Mutations at the interface between a nanobody and a DUF433 protein

The surface covered by the nanobody combined helices and loops from the middle of the target with a short, partly hydrophobic strand near its C-terminus. The target was a DUF433 domain-containing protein from the Terrabacteria group. All structures and mutational effects described here were computed, and none was measured.

Target sequence: MPLPWIEKSQPEWNFLVSRPHKWRKQLYIKGTKIPASTVWSGTRTNKLTPEEAAENWDIPLKAVLEAIKYCEQNRDLLKMEALEERHLLEAAGIICEPEDSH

Starting nanobody, numbered sequentially along its chain: EVQLVESGGGLVQAGGFLRLSCELRGSTRIFKYMAWFRQAPGKEREFVAGMNSGGTTYEFVKGRFTISRDNAKSTVYLQMSSLKPEDTAIYFCARLDYDYSLLDPDDYDYWGRGTQVTVSS

At the outset, CDR1 lay against target N46, L48, N56 and W57. CDR2 and the adjoining framework paired backbone to backbone with target G93, I95 and E97, while CDR3 reached target P35, T38, L89 and I94. Each variant was made from the best design so far, termed the template, and compared with it.

1. F31Y, in CDR1, was predicted to favor complex formation strongly. Tyrosine kept the phenylalanine's packing against target N46, L48 and N56, and its backbone gained a hydrogen bond to N56. Binder R29 also formed a salt bridge with target D58, and the backbone of binder S53 bonded to target N46. The gain may therefore have reflected better seating of the loops more than any bond from the new hydroxyl. The variant became the template.

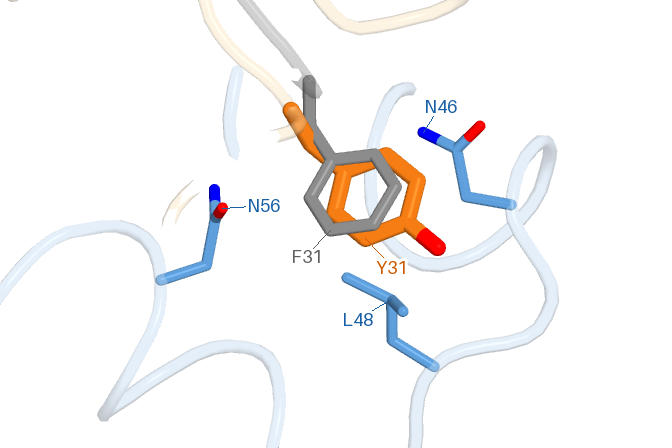
F31Y beside target N46, L48 and N56, with the old side chain in gray, the new one in orange and target residues in blue. In every panel, a dashed line is a polar contact in that particular model; a bond that most other predictions lack is treated as absent in the text.

2. As far as modelled binding went, the combination of Y31N, K32N, G55A and L103F was highly detrimental. No reliable pose emerged, so there were no new contacts to examine. The mutations removed the ring lying against target N46, L48 and N56 and enlarged the leucine on target I94, whereas binder K32 and G55 had only grazed the surface. Loss of the ring was a plausible cause, but was not isolated.

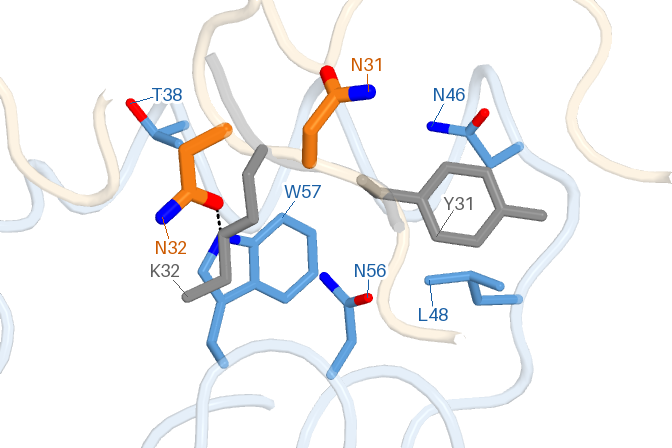
Y31N and K32N with target T38, N46, L48, N56 and W57.

3. The S53D, Y58L, D99N and L103D variant was expected to bind far less tightly than the template. It too could not be placed with confidence. Binder Y58 had covered target L89, I94 and C96, and binder L103 had also rested on I94. Shrinking one and charging the other would suit this hydrophobic patch poorly, although the mutations at 53 and 99 could have contributed.

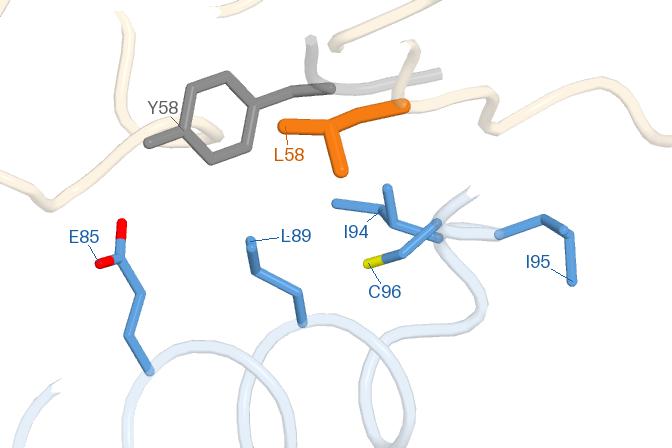
Y58L with target E85, L89, I94, I95 and C96.

4. For E59M, in CDR2, predicted binding was lower. Methionine retained the backbone pairing with target I95 and added packing against target E97. However, binder V61 lost its backbone bond to target G93 and its contact with I95, and binder T56 left target C96. New contacts from binder F60 and K62 apparently did not compensate for the looser strand pairing.

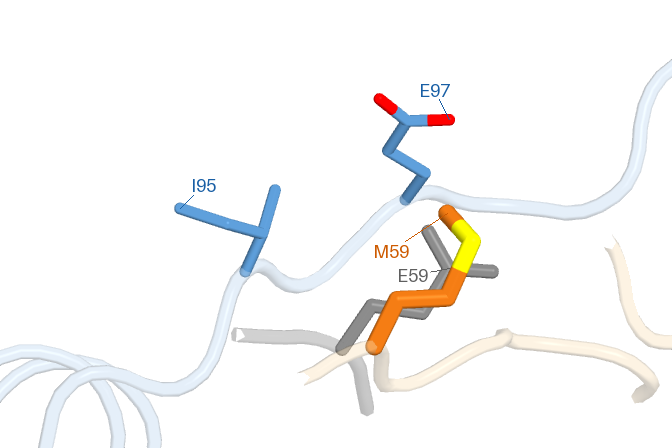
E59M beside target I95 and E97.

5. G55H, in CDR2, was predicted to disfavor complex formation strongly. Like the glycine, the histidine only skimmed target E97 and E99. Meanwhile CDR1 rearranged: binder I30 gained packing, but binder R29 lost its bond to the target E55 backbone and Y31 left target N46. On this template, the larger residue seemed to disturb the fit without finding a partner.

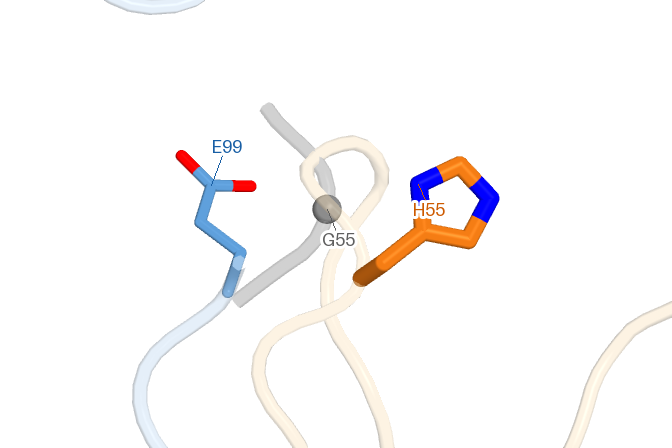
G55H near target E99.

6. In terms of computed binding, G54A was beneficial. This CDR2 glycine had hovered near target G42, T45 and N46, whereas alanine packed against target S41. Its methyl group probably filled a small gap against the helix and may have stiffened the loop. The backbone of binder D99 also gained a hydrogen bond to target R24, and the mutation was carried forward.

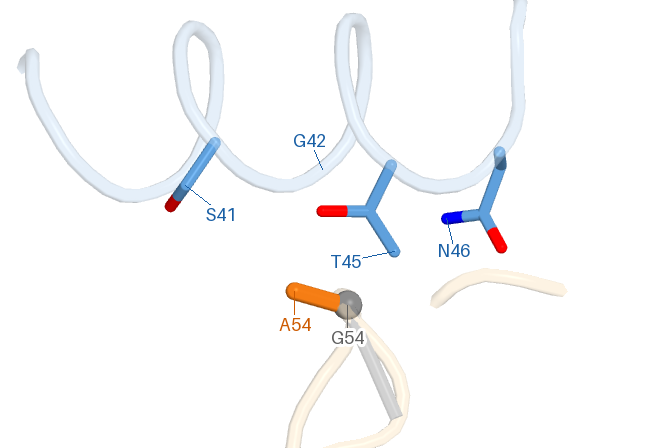
G54A with target S41, G42, T45 and N46.

7. The Y100F variant was expected to bind about as well as the template. The CDR3 tyrosine had packed on target H21, which phenylalanine scarcely reached, and the bond from binder D99 to target R24 disappeared. Neither interaction appeared essential, and the template was unchanged.

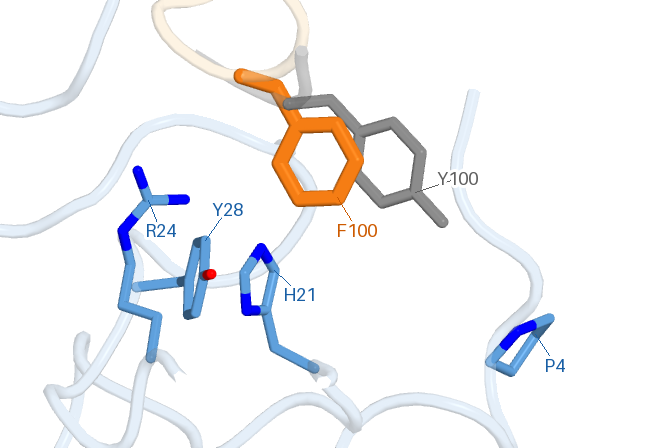
Y100F with target P4, H21, R24 and Y28.

8. For G55H, now made alongside A54, predicted binding was higher. Where glycine had made a backbone bond with target E99, histidine packed on target T45 and E99 and hydrogen-bonded to N46 and E99. It took over the polar partners of binder R69, which lost its bonds to them. Since the template differed from that of variant 5 only by G54A, the alanine presumably positioned the loop to accommodate the ring. This became the new template.

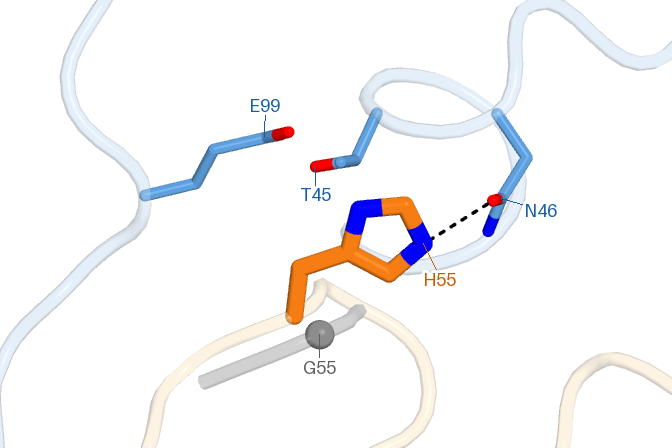
G55H with target T45, N46 and E99.

9. Together, Y33F, E59M, Y98H and D106S were predicted to favor complex formation. Binder positions 33 and 106 made no consistent contact before or after, and the CDR3 histidine kept the tyrosine's packing on target K33 but not on I34. Binder Y58 gained contact with target I94. M59 still paired with target I95, and binder V61 again lost its hold on the strand, as in variant 4. The contacts did not explain the improvement, and no single mutation could be credited. All four were retained.

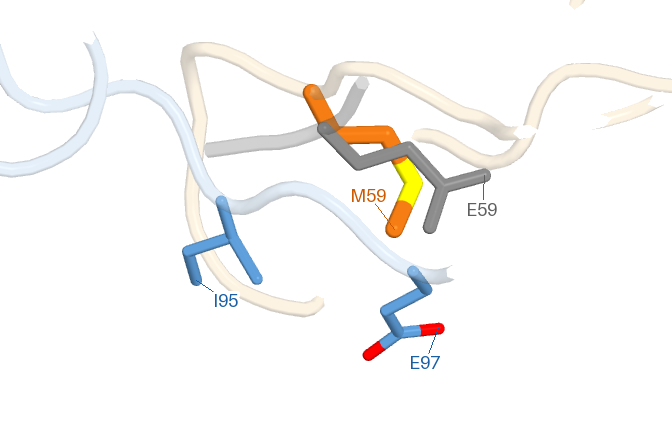
E59M with target I95 and E97.

10. As far as predicted binding went, H55K was neutral. Lysine preserved the packing on target T45 and E99, and replaced the histidine's hydrogen bonds to N46 and E99 with a salt bridge to E99. The exchange seemed an even one, perhaps because exposed charge pairs are weakened by water. Histidine stayed in the template.

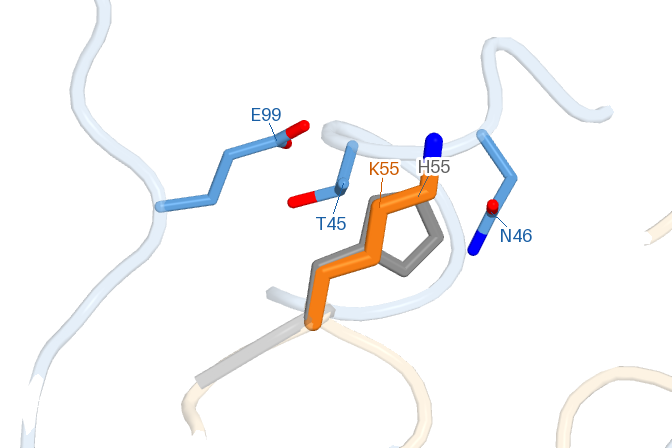
H55K with target T45, N46 and E99.

11. The Y31F reversion was expected to bind about as tightly as the template. Phenylalanine reproduced the packing on target N46, L48 and N56, along with the backbone bond to N56. The hydroxyl was thus dispensable by this stage, possibly because the intervening mutations had settled the pose. Y31 was kept.

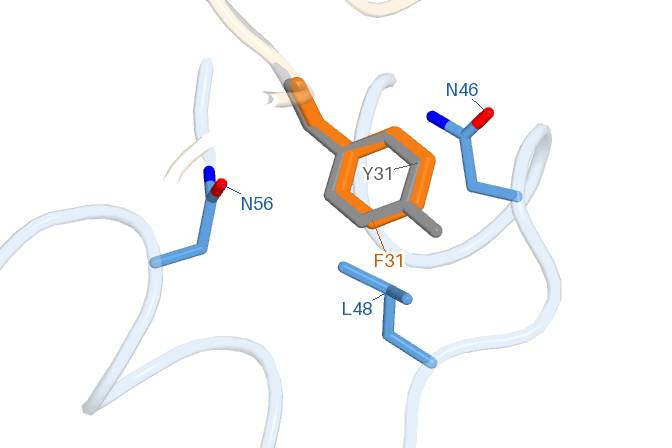
Y31F with target N46, L48 and N56.

12. For H55N with T57N, computed binding was steady. Binder N55 gave up the histidine's side-chain contacts for a backbone bond with target E99. Binder N57 kept the backbone pairing with target E97 but lost the threonine's additional bond. Binder Y58 and F60 left target I94, while binder H98 gained contacts with target T32, K33 and I34. These shifts may have offset one another, and neither mutation was adopted.

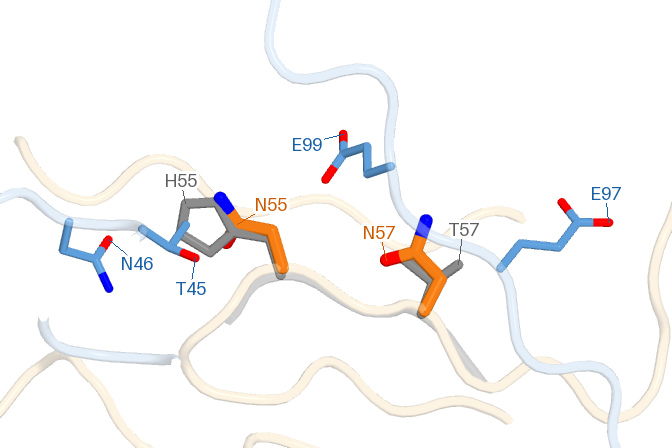
H55N and T57N with target T45, N46, E97 and E99.

13. T56S, in CDR2, was predicted to leave complex formation essentially unaffected. Threonine had packed on target P98, which the smaller serine merely brushed. Binder H55 lost its hydrogen bond to target E99, and binder H98 made the same gains as in variant 12. The methyl group evidently mattered little, and the template stood.

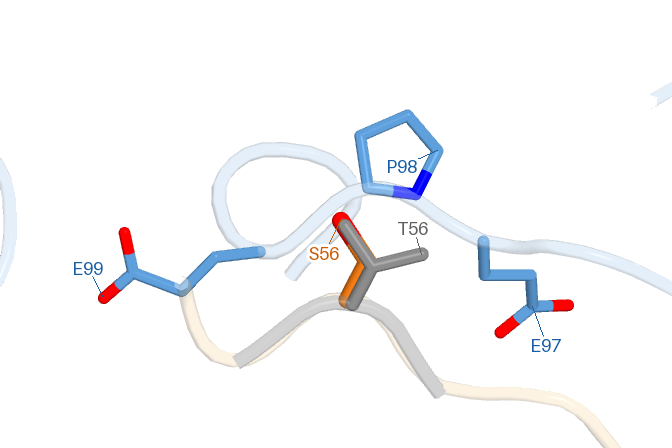
T56S with target E97, P98 and E99.

14. With respect to modelled binding, A54Y with H98F was detrimental. Tyrosine extended the alanine's contact from target S41 to G42 and T45, and phenylalanine spread from target K33 to T32 and I34. The wider packing did not account for the decline. A large ring may have crowded the helix where a methyl sufficed, but the mutations were not tested separately.

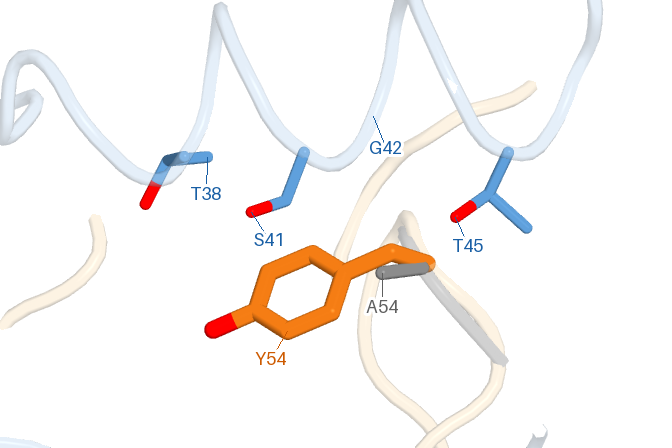
A54Y with target T38, S41, G42 and T45.

15. The L96K and Y100G variant was expected to bind more tightly than the template. Neither residue at binder position 96 made a lasting contact, and glycine gave up the tyrosine's packing on target H21. The gains arose elsewhere: binder D99 exchanged a hydrogen bond to target T38 for a salt bridge with target R24, and binder V61 regained target G93 and I95. A more flexible CDR3 might have allowed this, though the effect of either mutation alone was unknown. Both entered the template.

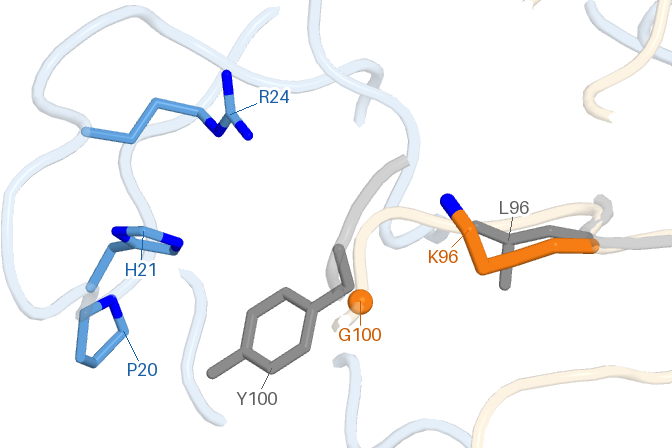
Y100G and L96K with target P20, H21 and R24.

16. For I30L with Y58W, predicted binding was much lower. Binder position 30 kept its backbone bond to target N56, but tryptophan only grazed target C96, where tyrosine had packed on both L89 and C96. Binder R29 lost its bonds to target E55 and D58, and binder H55 its bond to target E99. The indole may have been too large for the patch, although I30L could also have unsettled the neighboring R29.

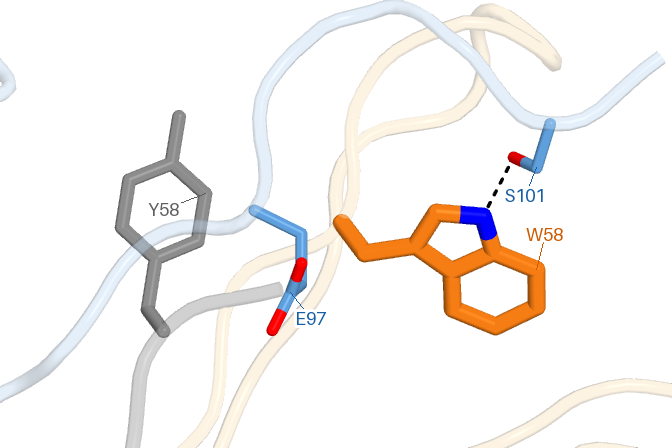
Y58W with target E97 and S101, the old binder being superimposed on the new pose.

The best design was variant 15, which carried F31Y, Y33F, G54A, G55H, E59M, L96K, Y98H, Y100G and D106S. Its interface was modelled with confidence, and it was predicted to bind far better than the starting nanobody.

Final sequence: EVQLVESGGGLVQAGGFLRLSCELRGSTRIYKFMAWFRQAPGKEREFVAGMNSAHTTYMFVKGRFTISRDNAKSTVYLQMSSLKPEDTAIYFCARKDHDGSLLDPSDYDYWGRGTQVTVSS

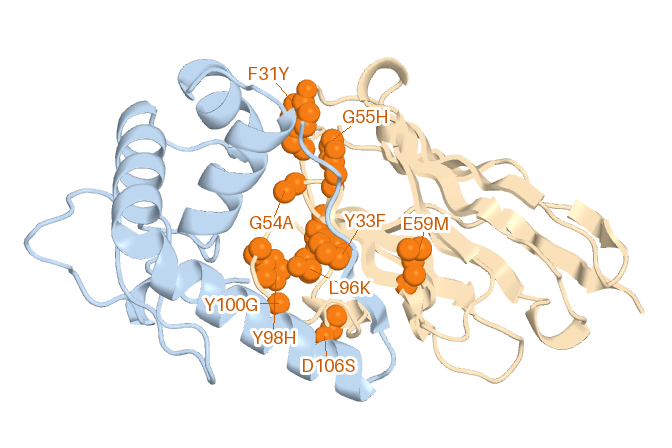
The final complex, with the target in pale blue, the binder in pale orange and side chains differing from the start as orange spheres.

Overall, the predictions favored a binder that paired its backbone at positions 57, 59 and 61 with the target strand and covered target L89, I94 and C96 with hydrophobic side chains, notably Y58, F60, L102 and L103. In CDR1, they favored an aromatic residue at 31 against target N46, L48 and N56, with binder R29 reaching the acidic target residues E55 and D58. Alanine suited binder position 54, and with it in place, histidine or lysine suited 55 near target E99. In CDR3, binder D99 paired with target R24, and position 100 needed no ring.

The predictions argued against H55 without A54, and against E59M by itself on an early template. More tentatively, since these mutations came only in combination, they disfavored losing the ring at binder position 31, adding bulk at 54, resizing Y58, or replacing L103 with a charged or larger residue.